Q: How can a nanobody grip a surface where nonpolar patches lie among charged arginines and aspartates? That is the problem posed by this site on a bacterial peptidase A2 domain-containing protein.

The target: MSIEFPLRQKRTPFGLVSDPKIPVTIRLLRGDRRYYFLLDTGADFSLAPRRLAHQVGLDWEQLRASQVIGVEQRGVNARVGRLPIRVGPLDFTVRCFFVDALRTPFILGRADFLDHLILHIDPSARRIILDDIP

The starting nanobody: QVQLQESGGGLEQPGGSLRLSCATSGVGLRILTQGWYRQAPGKQRELVATFSLFGTTKYADFVEGRFTISRDNAKNTVYLQMNGLRPEDTAVYYCHATGFPRNSVDINDYWGQGTQVTVSS

Predicted complex (target, then binder):
Amino acid sequence: MSIEFPLRQKRTPFGLVSDPKIPVTIRLLRGDRRYYFLLDTGADFSLAPRRLAHQVGLDWEQLRASQVIGVEQRGVNARVGRLPIRVGPLDFTVRCFFVDALRTPFILGRADFLDHLILHIDPSARRIILDDIP
Amino acid sequence: QVQLQESGGGLEQPGGSLRLSCATSGVGLRILTQGWYRQAPGKQRELVATFSLFGTTKYADFVEGRFTISRDNAKNTVYLQMNGLRPEDTAVYYCHATGFPRNSVDINDYWGQGTQVTVSS
């Protein structure tokens, strides 16, 4: 089974670059909401802001505290929990670090997601393909 | 202390119908999937139907469109409507859920005690 998304570009002060984000549906306590997550093969685990843990009903005070996960997140407070997500027609439940920092990106990493599929980033076709999904 | 309570089993004729119910109780659990398994004597427990948190449903091939899984969110109850019953549907039907505590990364399985469905030959 495969799922395709458009591969968009983003503007930077140094030109256009590919922006491999996909729409992800998350069930908040108040209802489903769509978020765009960056696909990051360099991330061991997914990342999201602390506020999302509250919005999905996790018990922040009792989540396991964690240390730095990768270079970009060095020296910030984080806690690890499960985040159920929908990507296209498929459901995943990823381990996610909820980060207590002002500008936390939304990232899908390898654990519980990229390790279970083949990722194609095709700039010439302007497509992201998630392939060989079980 | 998550509890799954099945009801609605019983004896039925071939071609008949039954509706199984599974009520979920307990605090602190986020449910990811919920559904039904069955086990006939001397056989392995097998999937019948499931649905996910986001509403995706899956059915075993042997269901052949005869069973329908549904949910009443207000009652935290999942149903299995069984139509066109056959003698080979005779089994103990188990409610099943997967989920995780809101304070943990551990995904666990939860099982009900089972309800007997018997379809006479």

A: It has to cover those patches while giving nearby polar groups partners or access to water. Every structure and outcome here is a computed prediction, with nothing measured in a laboratory. Each trial mutates the binder and is compared with the reference, the best design so far. Numbering is sequential along each chain, not by an antibody scheme.

Q: What does Ile107→Val do in CDR3?

A: It is predicted to be deleterious. Ile107 rests against target Arg82 and Thr93, and with valine no reliable complex emerges. The shorter side chain may cover that patch less well.

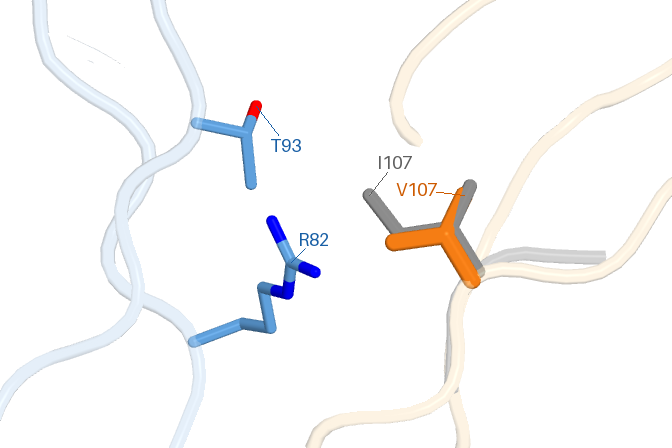
Ile107→Val beside target Arg82 and Thr93, with the old side chain gray, the new one orange and target residues blue. The close-ups each come from a single predicted structure, whose polar contacts are dashed; only those that persist from model to model count as bonds in the text.

Q: And Phe100→Asp, in the same loop?

A: The prediction is strongly deleterious. The ring lies on target Arg82 and Pro84, whereas the aspartate variant has no dependable placement. A possible charge pair with arginine apparently cannot replace the nonpolar surface.

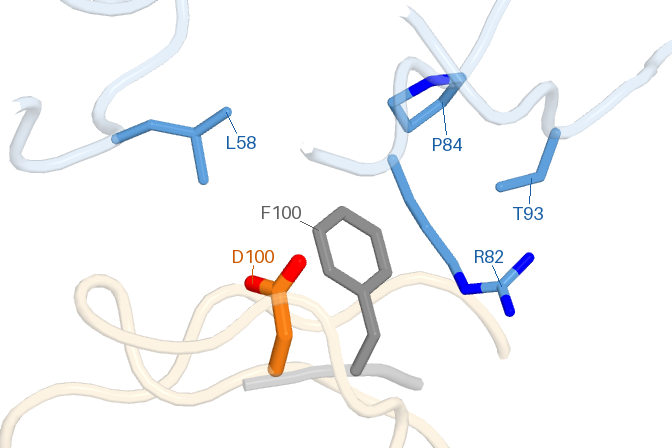
Phe100→Asp near target Leu58, Arg82, Pro84 and Thr93.

Q: What about Arg102→Met?

A: It comes out neutral, so the reference stays. Methionine keeps the contact with target Leu58, but the backbone hydrogen bond to target Asp59 disappears, as does the bond from binder Asn103 to target Gln62. Neither seems essential here.

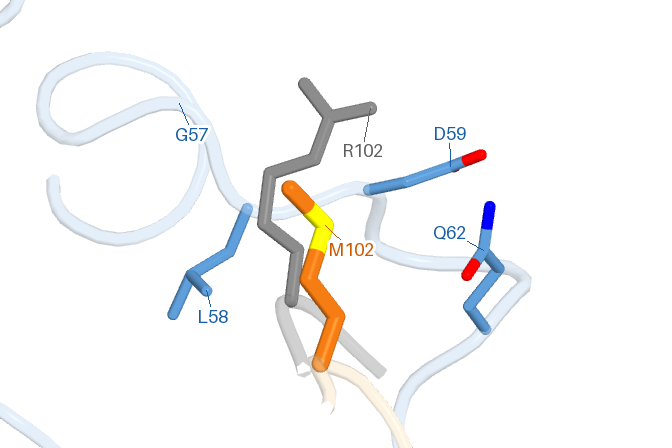
Arg102→Met near target Gly57, Leu58, Asp59 and Gln62.

Q: Suppose Leu32→Val in CDR1 accompanies Asn103→Ser in CDR3?

A: The pair is predicted to be beneficial and enters the reference. Leu32 lies against target Pro84 and Thr93, while valine only grazes Thr93. Serine still meets target Gln62, without asparagine's hydrogen bond. Binder Phe100 gains contact with target Thr93, so smaller side chains may let it settle, though neither mutation can be credited alone.

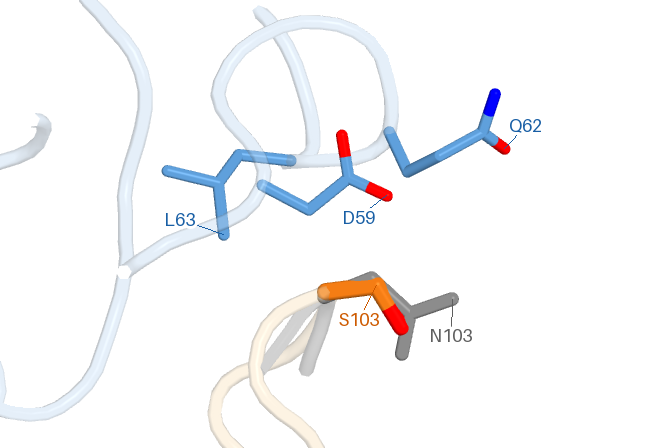
Asn103→Ser near target Asp59, Gln62 and Leu63.

Q: How about Thr56→His in CDR2 with Ser104→Trp in CDR3?

A: Together they are predicted to be strongly deleterious. Thr56 hydrogen-bonds to target Arg86, and Ser104 brushes target Leu63, Gly81 and Arg82. The variant cannot be placed reliably, and either larger side chain could be responsible.

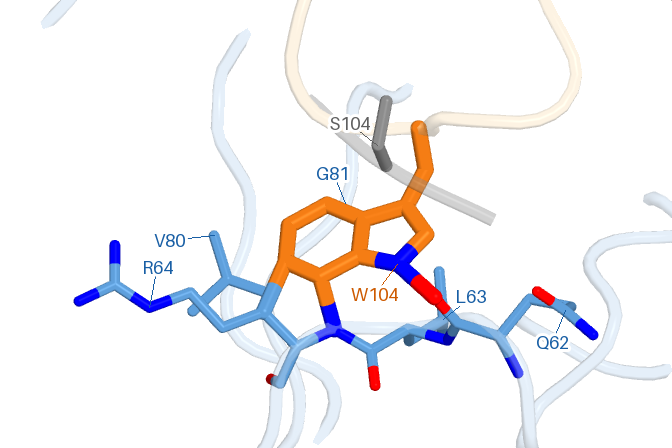
Ser104→Trp near target Gln62, Leu63, Val80 and Gly81.

Q: What happens with Ile107→Leu?

A: A deleterious effect is predicted. Leucine only skims target Arg82 and Thr93, where isoleucine sits closely, and binder Arg102 loses contact with target Leu58. Since the two are isomers, branching probably matters.

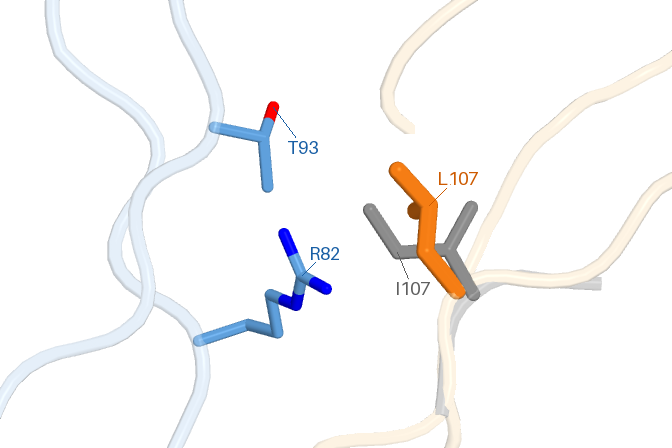
Ile107→Leu beside target Arg82 and Thr93.

Q: And Thr56→Arg?

A: This is predicted to be strongly deleterious. No trustworthy complex remains, plausibly because threonine's hydrogen bond to target Arg86 gives way to a long side chain of like charge.

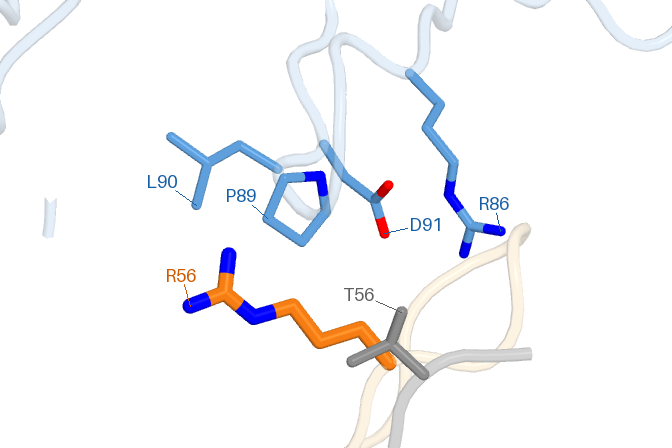
Thr56→Arg near target Arg86, Pro89, Leu90 and Asp91.

Q: What does Ile107→Asp give?

A: A strongly deleterious prediction, with no settled binding arrangement. Isoleucine's contact with target Arg82 and Thr93 seems to depend on a nonpolar shape that a carboxylate cannot supply.

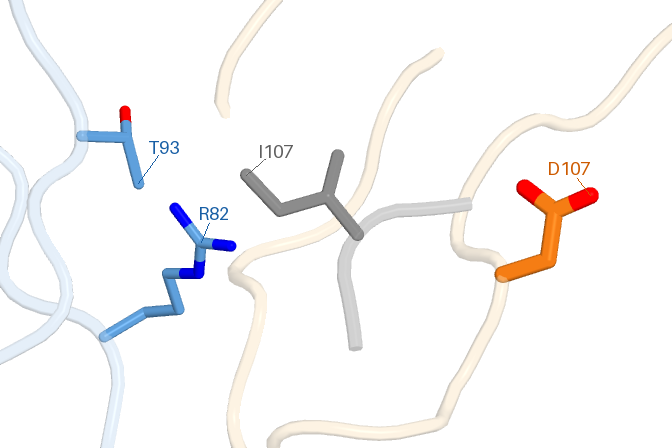
Ile107→Asp, overlaid on the reference pose, beside target Arg82 and Thr93.

Q: How does Phe100→Ile fare?

A: It is predicted to be strongly deleterious. Phe100 now spans target Arg82, Pro84 and Thr93, and isoleucine leaves the docking uncertain. Hydrophobicity alone appears insufficient, suggesting a need for the broad, flat ring.

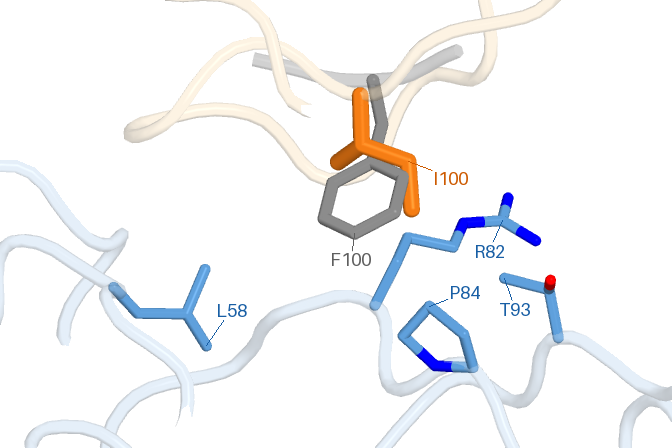
Phe100→Ile near target Leu58, Arg82, Pro84 and Thr93.

Q: What about its neighbor, Gly99→Ala?

A: The prediction is beneficial, and Ala99 is carried forward. Neither residue touches the target consistently, so contacts do not explain the gain. Alanine may restrict the flexibility of CDR3.

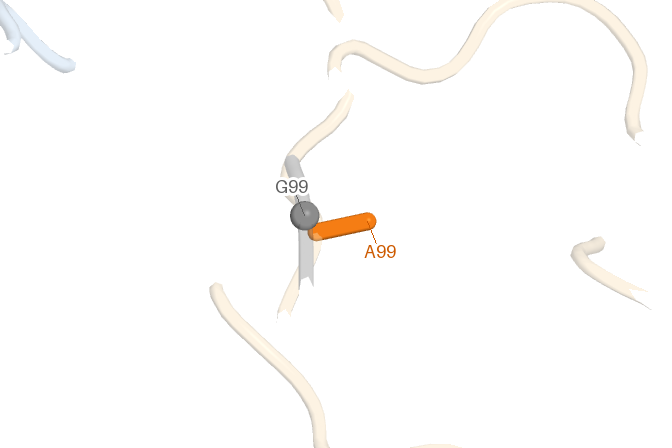
Gly99→Ala, with no target residue close enough to draw.

Q: And Pro101→Phe?

A: It is predicted to be beneficial and joins the reference. Neither side chain makes lasting target contact, but binder Arg30 gains a hydrogen bond to the backbone of target Gly57, and binder Arg102 gains a salt bridge with target Asp59. Replacing proline may let the loops adjust.

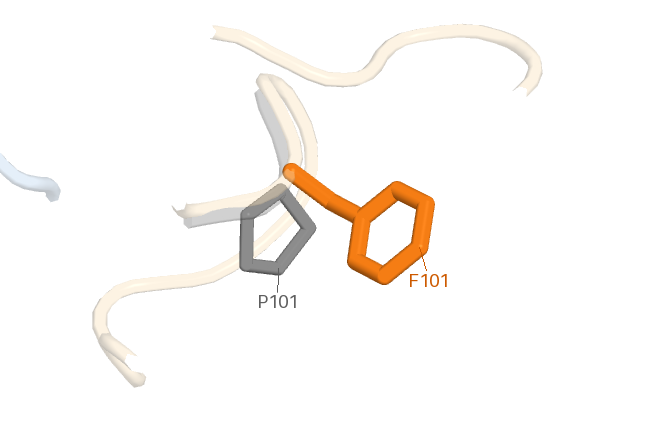
Pro101→Phe, with no target residue close enough to draw.

Q: What follows from Ser104→Leu?

A: A deleterious prediction. Like serine, leucine only brushes target Leu63, Gly81 and Arg82, so the contacts offer no clear explanation.

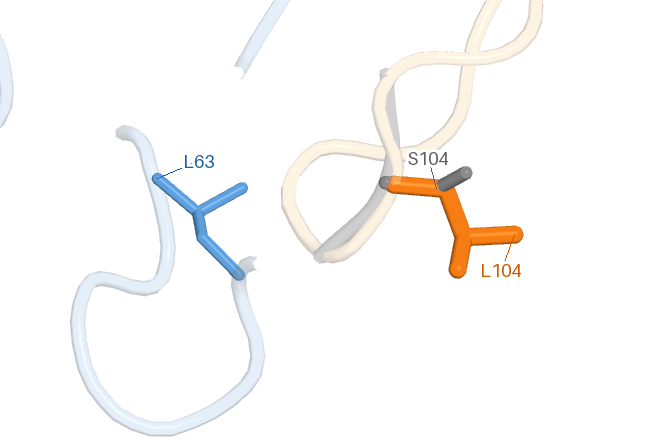
Ser104→Leu beside target Leu63.

Q: What does Thr33→Val do in CDR1?

A: It is predicted to be neutral and is not kept. Neither residue engages the target steadily. Binder Val32 gains contact with target Pro84, without an evident advantage.

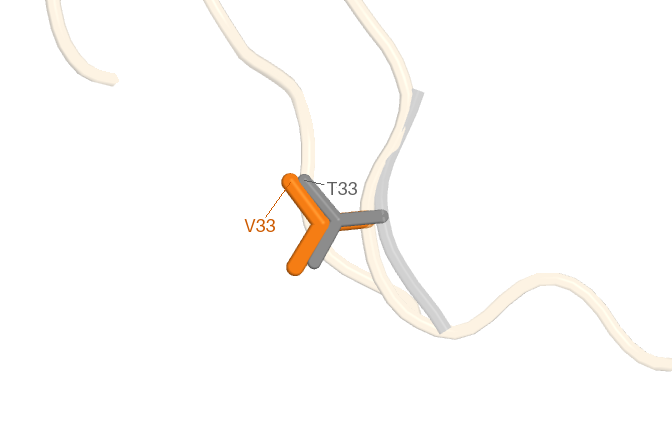
Thr33→Val, with no target residue close enough to draw.

Q: And Ser104→Phe?

A: The predicted effect is strongly deleterious. Serine lightly touches target Leu63, Gly81 and Arg82, while phenylalanine yields no reliable complex. Together with the leucine result, this suggests limited room, especially for a rigid ring.

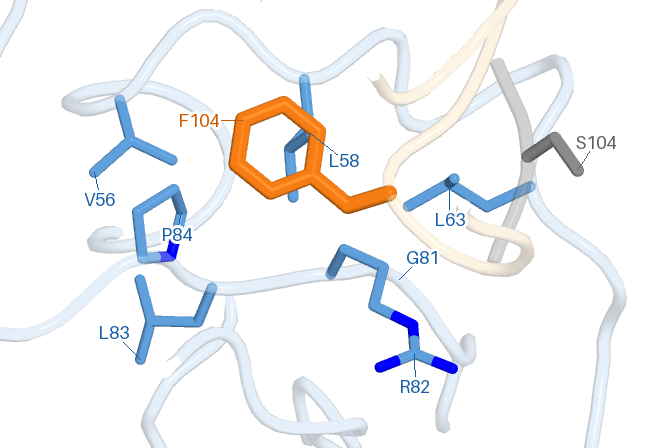
Ser104→Phe, overlaid on the reference pose, near target Leu58, Leu63, Gly81 and Arg82.

Q: Suppose Phe54→Asn in CDR2 comes with Ile107→Glu?

A: That combination is predicted to be strongly deleterious. Phe54 nestles among target Thr25, Arg27, Pro84, Ile85, Arg86 and Asp91, while Ile107 covers target Arg82 and Thr93. With both made polar, the binder's placement is uncertain, and their effects cannot be separated.

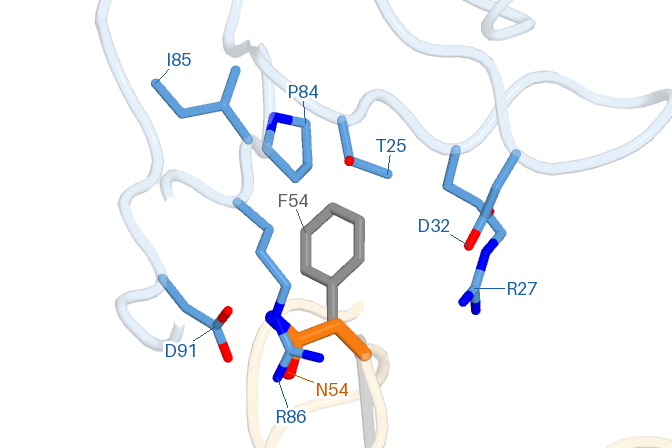
Phe54→Asn, overlaid on the reference pose, near target Thr25, Arg27, Pro84 and Arg86.

Q: What about Phe54→Pro alone?

A: Strongly deleterious, by prediction, with no dependable complex. Proline removes the ring's broad contact and may also disturb this position's backbone hydrogen bond to target Arg86.

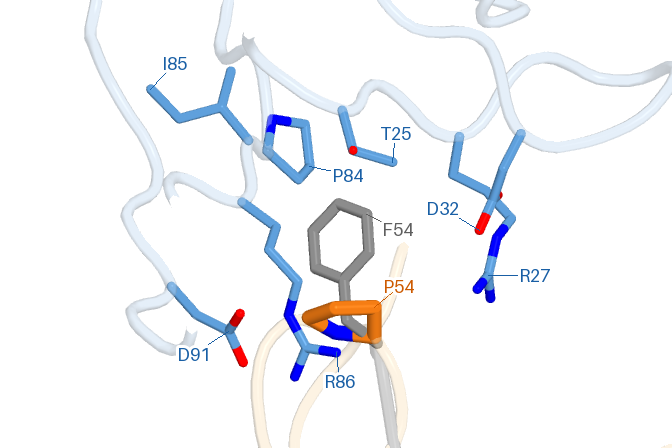
Phe54→Pro, overlaid on the reference pose, near target Thr25, Arg27, Pro84 and Arg86.

Q: How do Ser52→Glu in CDR2 and Ser103→Asn fare together?

A: They are predicted to be strongly deleterious. Ser52 hydrogen-bonds to target Asp91 and Ser103 rests on target Gln62, but the variant has no reliable arrangement. Repulsion between glutamate and Asp91 is plausible, since the starting design accommodates Asn103, although this trial does not isolate it.

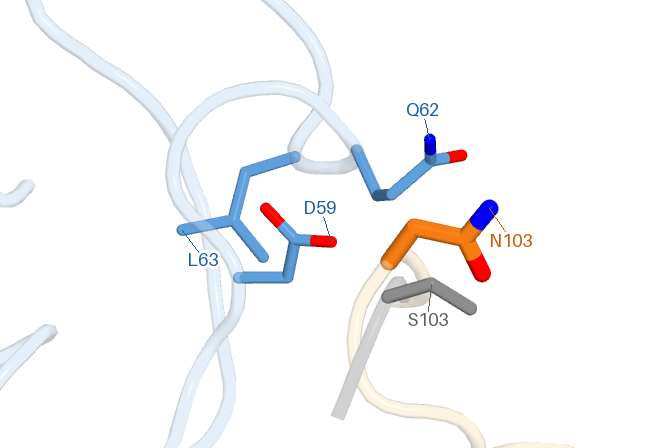
Ser103→Asn near target Asp59, Gln62 and Leu63.

Q: And Leu53→Pro in CDR2?

A: It is predicted to be deleterious. The backbone hydrogen bond to target Arg27 survives, but side-chain contact shifts from target Pro84 to Asp91, and binder Val105 gains packing against target Arg82. Trading a nonpolar partner for a charged one may account for the loss.

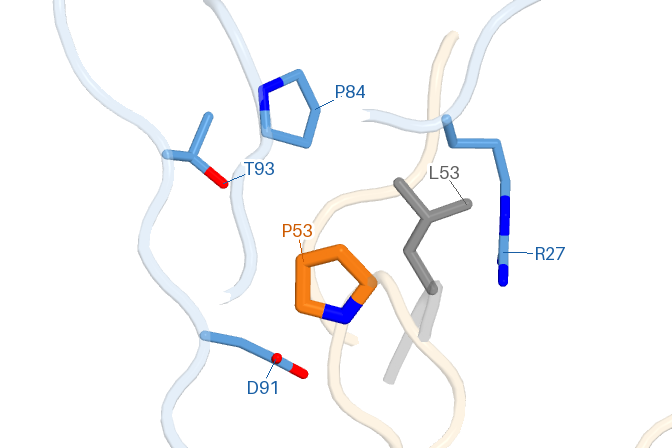
Leu53→Pro near target Arg27, Pro84, Asp91 and Thr93.

Q: Which design is best overall?

A: The one carrying Leu32→Val, Gly99→Ala, Pro101→Phe and Asn103→Ser. It is predicted to be far better than the start, and its interface is modelled with confidence.

Its sequence: QVQLQESGGGLEQPGGSLRLSCATSGVGLRIVTQGWYRQAPGKQRELVATFSLFGTTKYADFVEGRFTISRDNAKNTVYLQMNGLRPEDTAVYYCHATAFFRSSVDINDYWGQGTQVTVSS

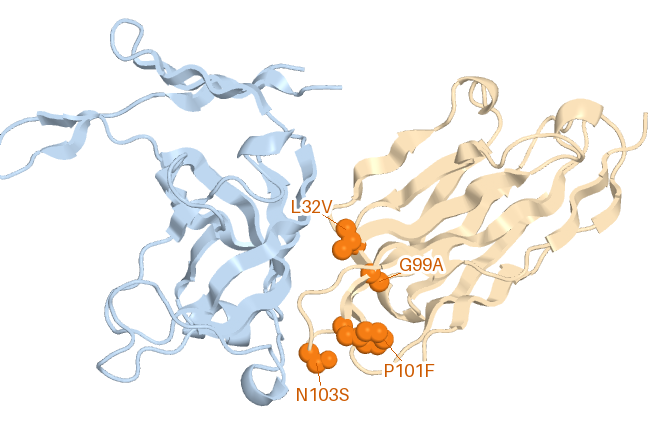
The final complex, with the target pale blue, the binder pale orange and the mutated side chains as orange spheres.

Q: What does this target want from a binder?

A: The predictions favor aromatic rings at binder positions 54 and 100 and isoleucine at 107, together covering the strand surface around target Arg82, Pro84 and Thr93. They favor keeping the small hydroxyl side chains of binder Ser52 and Thr56 facing target Asp91 and Arg86, and a small residue at 104. Binder Arg30, Arg102 and Val105 add contacts, though 30 and 105 are untested and methionine at 102 is neutral in the starting design.

The predicted gains come from the smaller Val32 and Ser103 as a pair, and from Ala99 and Phe101, which probably act through loop shape. The predictions argue against bulk at 104, arginine at 56, proline at 53 or 54, and trading nonpolar packing at 100 or 107 for an acid, even with a target arginine nearby.